# Shaping a helical minibinder against an IS110 family transposase

A surface that mixes lysines and arginines with exposed nonpolar side chains poses a chemical problem: a binder must displace water from the nonpolar groups while leaving the neighbouring charges either solvated or paired. The site studied here, on a bacterial transposase of the IS116/IS110/IS902 family, was such a surface, and its partner was a minibinder of 71 residues. Every structure and binding outcome described here came from computation rather than experiment.

Target sequence: MPNGEELLKIKGVGVKTAVGFISEVGDIKRYEDARQIQKLAGLNIVENSSGKYKGQTCISKRGRGRLRSSLFKAMITIVAKNEEFKQLHRYYTTRENNPLKKKQSLIALCCKLIRVFYAILKKGVKYDGNKMLSDIKREALARTA

Starting binder sequence: SEEEERFEEVLEKGLDKLFKAYDEGKSKEAIRKIYREGAKELEAFPVKTEEQKFILELMAELVEEMLDDDQ

Co-folded model of the target and the binder:
Amino acid sequence: MPNGEELLKIKGVGVKTAVGFISEVGDIKRYEDARQIQKLAGLNIVENSSGKYKGQTCISKRGRGRLRSSLFKAMITIVAKNEEFKQLHRYYTTRENNPLKKKQSLIALCCKLIRVFYAILKKGVKYDGNKMLSDIKREALARTA
Amino acid sequence: SEEEERFEEVLEKGLDKLFKAYDEGKSKEAIRKIYREGAKELEAFPVKTEEQKFILELMAELVEEMLDDDQ
């Protein structure tokens, strides 16, 4: 698949992770939105919602178990090895506004990884570590302003 | 190093067992047992890097989510 080698530029993402994702997702052109892949993996994120189905970030058994397990196996390693993902995990769990539990942060990071993979594979976007840290950078800039 | 590669191999096998049990609908007790056995193997490594210690923490958090998502 074109652009597949760009996935490997994400530290902690190896060939096994990239091939596993592509194998479970298939032709990326079939998806109009990265959220469709999040749903396929059974990942649920709730930022603003109350009174909806679950109302919290969690794992769902309704998605593809192999895609979900592959993403979580990869993410545990990625968060440990990739400074950008590690900083995001710390930010999500220690930020002043709406801090996430560690398990919720892992789910949020898996969804972020899906969005990055989708952008790379479908739109030909290059991986940008600075964009990965945009939430943290916005807060830092506000403090120096 | 060879020790870091062995740690990662044991980790991958442990996570595979956990997800297999979870996806097959095994009991919470079975999942806890698999986790404890895997964690014991990983804790048996004599020297662990800060990266490896963090991995163990994340594994524990993942298991807590598995046990809480029982519906």

In the starting model, the binder met the target with helices 1 and 3. Binder L15, F19, F54, I55, L58 and L62 covered a patch built around target F72, I76, V79, A80 and L106. Around it, binder E8, E12, D16 and D23 formed salt bridges with target K81, K16, K73 and R68, respectively, while binder E65 and D68 both paired with target K103. Each step altered the template, meaning the best design so far, and was compared with it.

## The rim and its surroundings

Given Y22->F/E51->A/E61->Y/D68->N, the first variant was expected to fall short of the template in binding the target. In the template, binder Y22 lay against target I59 and K61, E51 against target A80 and K81, and E61 against target K102, while D68 paired with target K103. The variant could not be placed reliably. Removing three carboxylates opposite a basic surface was a plausible cost, although no change was tested alone.

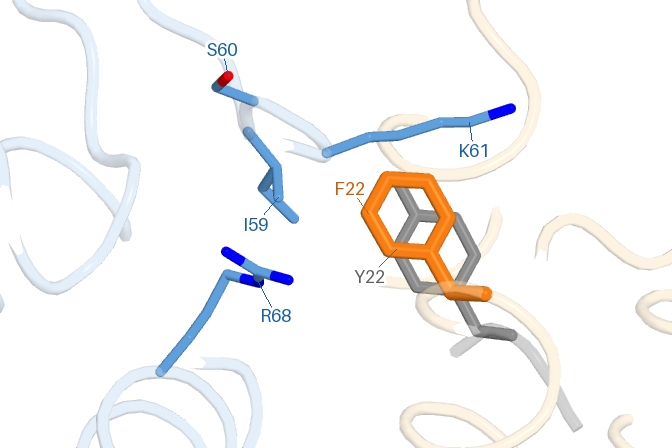
The Y22->F change near target I59, K61 and R68, with the old side chain in gray, the new one in orange and target residues in blue. The close-ups each come from a single predicted structure, whose polar contacts are dashed; the discussion ignores those that don't recur across predictions.

For the E51->R/F54->Y/E61->A/E65->R variant, predicted affinity fell far below that of the template. Binder E65 had held both a salt bridge to target K103 and a hydrogen bond to the backbone of target I59. No dependable model showed what replaced them, but arginines introduced near target K81 and K103 may have been repelled. The starting design remained the template.

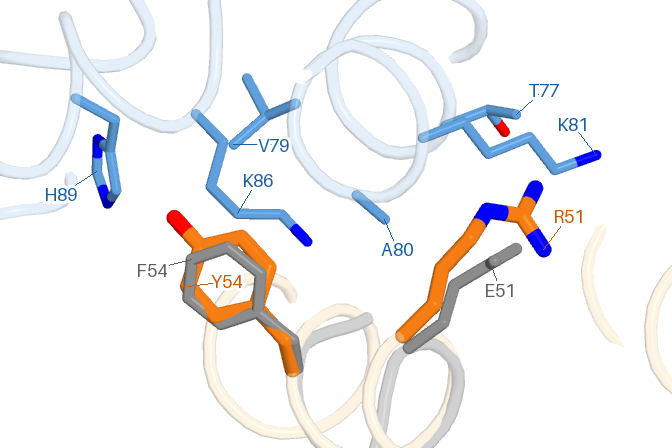
The F54->Y and E51->R changes, laid onto the template's pose, near target V79, A80, K81 and K86.

The D69->E variant's modelled affinity probably stayed level with the template's. The aspartate, in the binder's tail beyond helix 3, had no lasting contact, and the longer glutamate only grazed target I59, S60 and K61. The change was not kept.

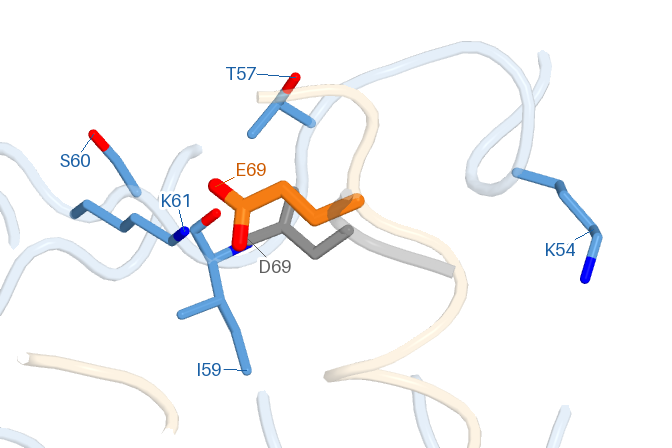
The D69->E change beside target I59, S60 and K61.

As for K13->R, the binder was predicted to bind about as well as before. Neither side chain at this helix 1 position engaged the target steadily, and the charge was conserved, so the template stood.

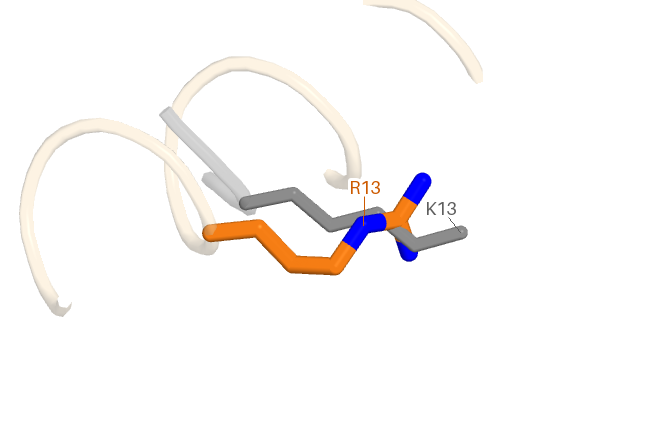
The K13->R change, with no target residue close enough to be drawn.

## The nonpolar faces of helices 1 and 3

Computed affinity following F54->H turned out essentially unchanged. The histidine on helix 3 rested on target V79, A80 and K86, as the phenylalanine had, and binder E61 gained a hydrogen bond to target H89. The position appeared to tolerate a smaller, more polar ring, but the template retained F54.

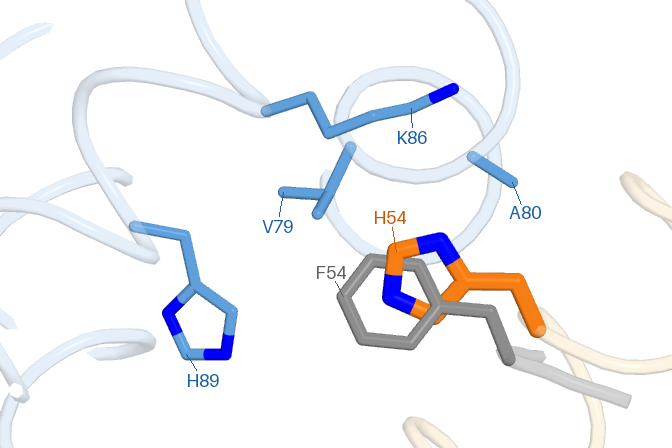
The F54->H change among target V79, A80, K86 and H89.

The combination L15->E/G25->M/F54->M/L58->A was predicted to be strongly unfavorable. Binder L15 had covered target K73 and I76, and L58 had sat among target I76, V79, H89 and L106, whereas G25, in a binder loop, only brushed target K61. The variant had no convincing placement and was discarded. Introducing a charge and shortening a leucine over the same nonpolar patch could explain the loss, though the four effects could not be separated.

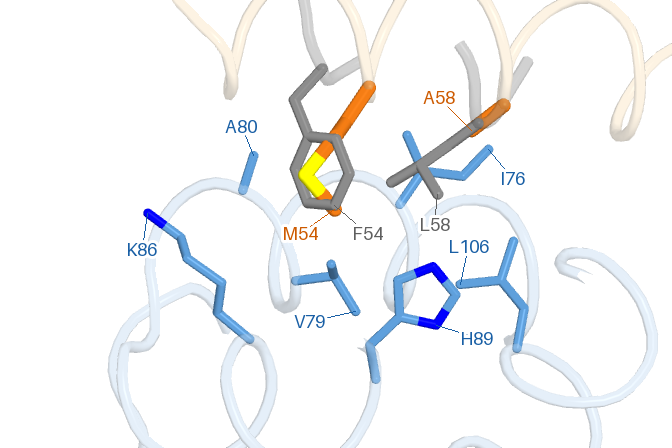
The F54->M and L58->A changes facing target I76, V79, A80, H89 and L106.

Given F19->Y, the variant was expected to bind less well than the template. The phenylalanine on helix 1 had lain against target S69 and F72, and with tyrosine the binding geometry became uncertain. Since only a hydroxyl was added, the site may have lacked either room or a hydrogen-bonding partner for it. Binder F19 was retained.

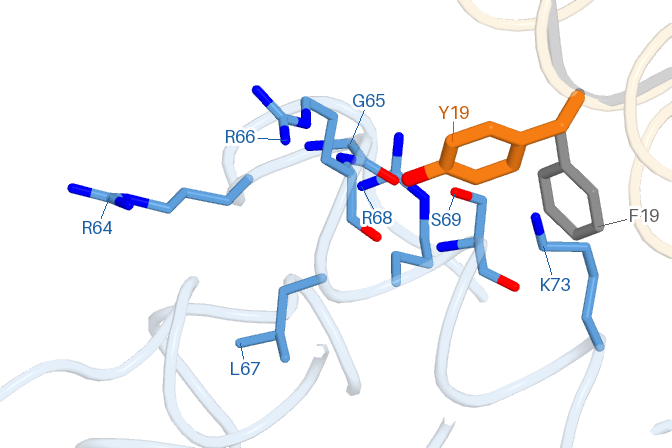
The F19->Y change, laid onto the template's pose, near target G65, R68, S69 and K73.

## The far end of helix 3

For the E65->Y variant, predicted affinity stayed level with the template's. The salt bridge to target K103 disappeared, but the tyrosine hydrogen-bonded to the backbone of target T57, C58 and I59 and still leaned on target I59, K103 and I107. Gains and losses seemed to cancel, and the change was not adopted.

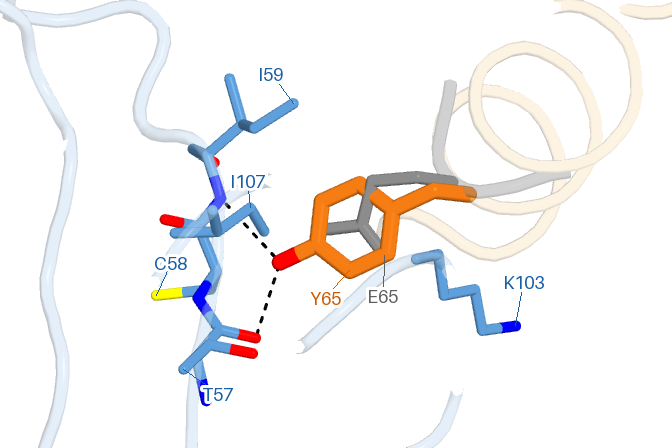
The E65->Y change beside target T57, C58, I59, K103 and I107.

The E64->L variant's computed affinity probably matched the template's. Both side chains barely reached target K103, so the leucine presumably buried little surface. Binder E61 picked up a contact with that lysine to no evident benefit, and the template was unaltered.

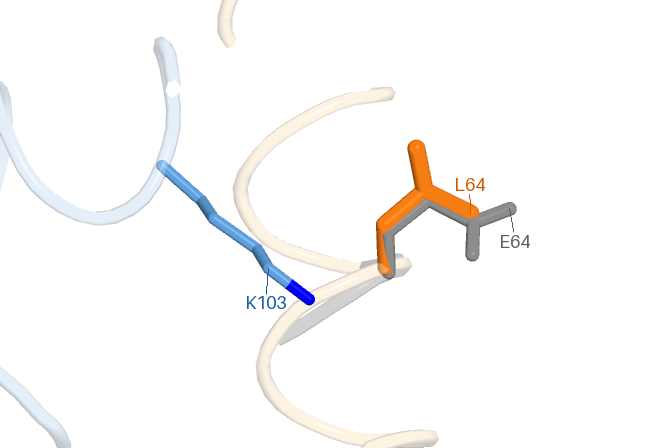
The E64->L change near target K103.

As for E65->I, the binder ended up binding better in the prediction. The glutamate's salt bridge to target K103 and its hydrogen bond and packing with target I59 were lost. The isoleucine stayed against target K103 and I107 and newly reached target F72. Neither glutamate nor tyrosine had touched that ring, which suggested that extending the nonpolar core was worth more here than polar bonds, whose formation carries a cost in lost hydration. This variant became the template.

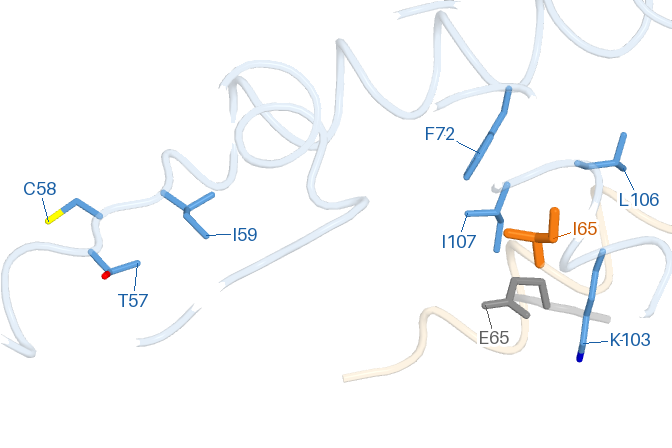
The E65->I change among target I59, F72, K103 and I107.

Predicted affinity following L62->M turned out much higher. In the template, binder L62 touched target F72 and I76. Methionine preserved those contacts and extended to target M75 and L106, probably because its longer, unbranched chain could enter space that a forked leucine could not. On helix 1, binder E12 also gained a salt bridge to target K73, and F19 came against target I76. The new template carried both M62 and I65.

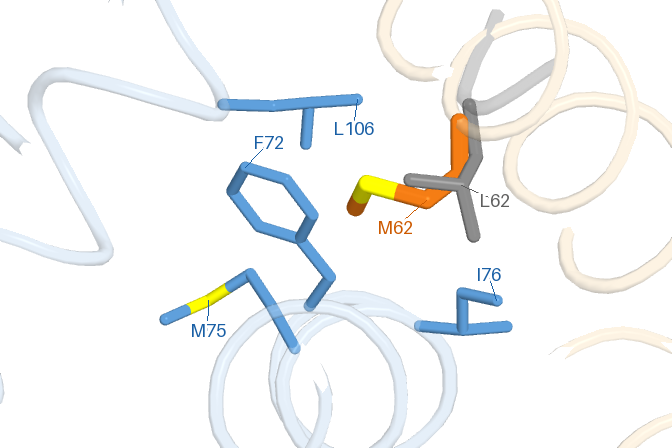
The L62->M change against target F72, M75, I76 and L106.

## Both helices and the adjoining loops

The combination F19->L/F54->Y/E61->D/D69->E was computed to be unfavorable and was not kept. Binder Y54, D61 and E69 had the same partners as the residues they replaced. Binder L19, however, held only target S69 and K73, losing the phenylalanine's contacts with target F72 and I76. The smaller side chain at position 19 was thus the likeliest cause, although this step did not isolate it.

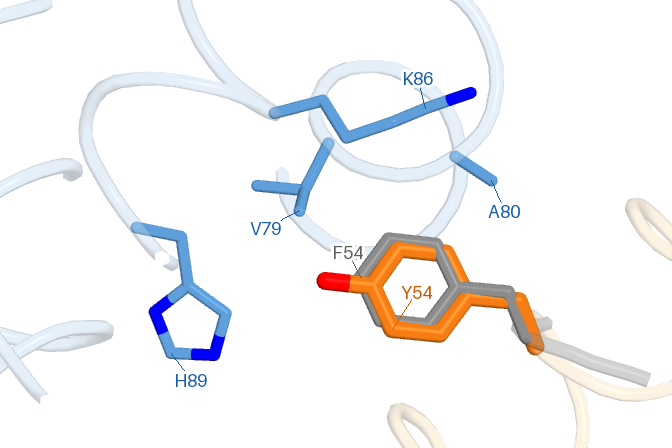
The F54->Y change near target V79, A80, K86 and H89.

Given L58->F/E61->Y/M62->I/D69->K, the variant was expected to fall far short of the template. Binder F58 met target H89 but lost the leucine's contacts with target I76 and A80. Binder I62 no longer reached target M75, and K69 let go of target I59. Elsewhere, binder F19 parted from target I76, and E51 lost its salt bridge to target K81. New salt bridges from binder E57 and E64 to target K102 and K103 evidently did not compensate for what looked like a poorer fit in the core, and the template stood.

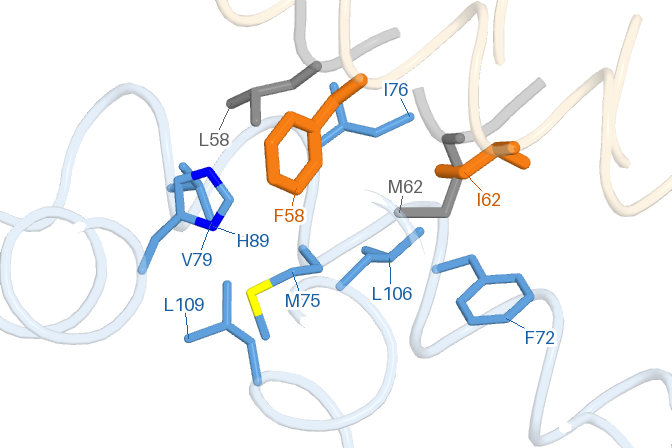
The L58->F and M62->I changes facing target F72, M75, I76, V79, H89 and L106.

For the K48->L/F54->Y/E61->D/D69->E variant, predicted affinity rose, and all four changes entered the template. Binder E69 stayed on target I59 and added a salt bridge to target R68. Binder Y54 remained on target V79, A80 and K86, D61 remained on target K102, and loop position 48 had no persistent contact before or after.

The new salt bridge offered a possible explanation, but D69->E alone had been neutral in the starting design, so the contacts did not settle the cause. The same changes at positions 54, 61 and 69 had also appeared in the unfavorable variant containing F19->L. That contrast strengthened the case for phenylalanine at position 19, without excluding an indirect benefit from L48.

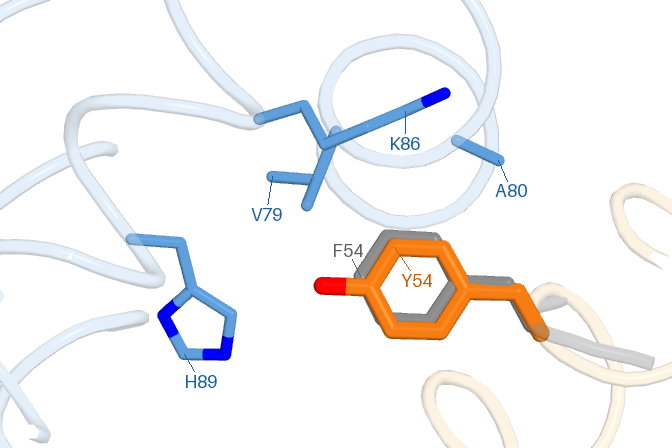
The F54->Y change alongside target V79, A80, K86 and H89.

The E12->L/Y54->F/I65->T/E69->K variant's modelled affinity sank far below the template's. Binder L12 still touched target K73 but could not form the glutamate's salt bridges to target K16 and K73. Binder T65 lost target F72 and L106 while gaining target I59, and K69 engaged neither target I59 nor R68. The ring at position 54 kept its partners, but binder F19 slipped off target K73 and I76, and Y22 lost a hydrogen bond to target R68. Charge pairing and nonpolar packing had apparently suffered together, and the variant was set aside.

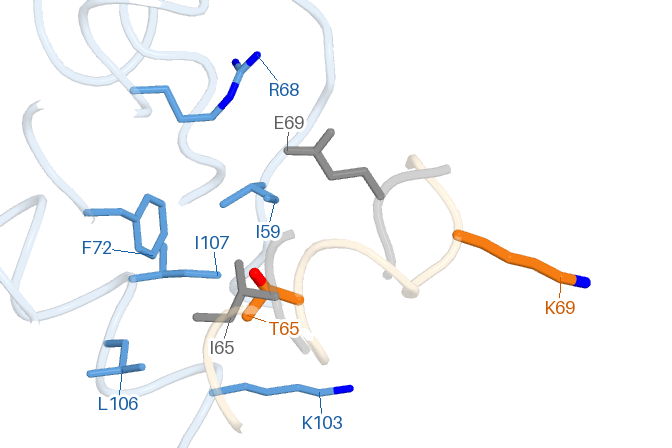
The I65->T and E69->K changes near target I59, R68, F72, K103 and L106.

As for K26->H, the binder was expected to bind about as well as before. Neither residue at this loop position made sustained contact with the target, and the template kept its lysine.

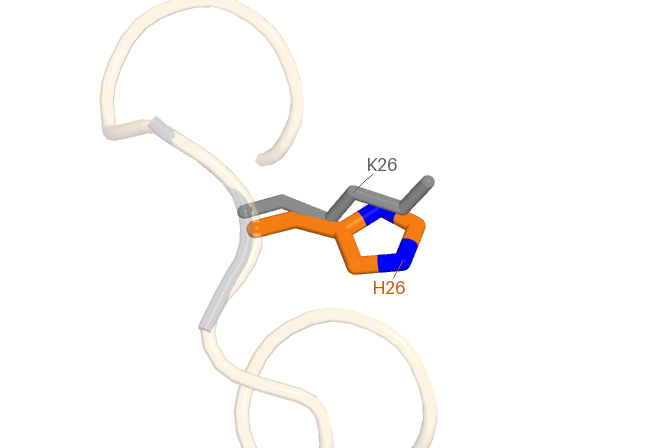
The K26->H change, with no target residue near enough to be shown.

## The interface as a whole

The best design overall carried K48->L/F54->Y/E61->D/L62->M/E65->I/D69->E. It was predicted to bind far better than the starting design, and its interface was modelled with confidence.

Final binder sequence: SEEEERFEEVLEKGLDKLFKAYDEGKSKEAIRKIYREGAKELEAFPVLTEEQKYILELMADMVEIMLDEDQ

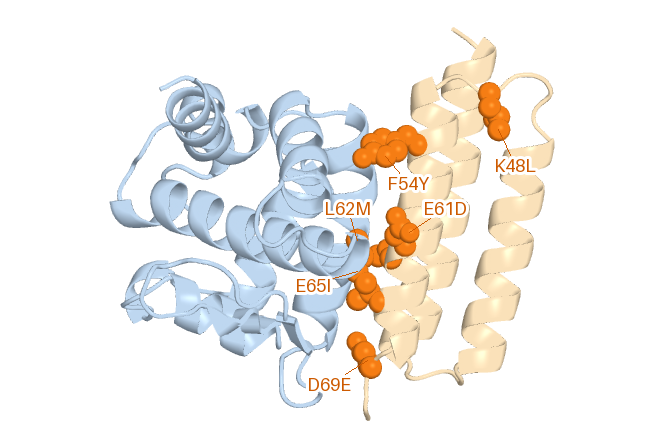
The final complex, with the target in pale blue, the binder in pale orange and the side chains that differ from the start as orange spheres.

The predictions favored a closely fitted nonpolar core over target F72, M75, I76, L106 and I107. The clearest evidence came from single changes in the binder: a long, flexible methionine was preferred at position 62, an aliphatic isoleucine at 65, and phenylalanine over tyrosine at 19. Leucines at 15 and 58 also appeared worth keeping, although they were replaced only in combinations. Position 54 was more permissive, with phenylalanine, histidine and tyrosine all resting on target V79, A80 and K86.

Around this core, the favored design presented an acidic rim. Binder E8 and E51 paired with target K81, E12 with target K16 and K73, D16 with target K73, D68 with target K103, and E69 with target R68. Predicted binding fell in combinations that neutralized or reversed rim charges, shrank core side chains or replaced L58 with a bulkier ring, while single changes at positions with little or no target contact left it level. What the predictions favored was therefore nonpolar side chains of suitable reach at the centre, with carboxylates rather than positive charges facing the target's lysines and arginines at the edge.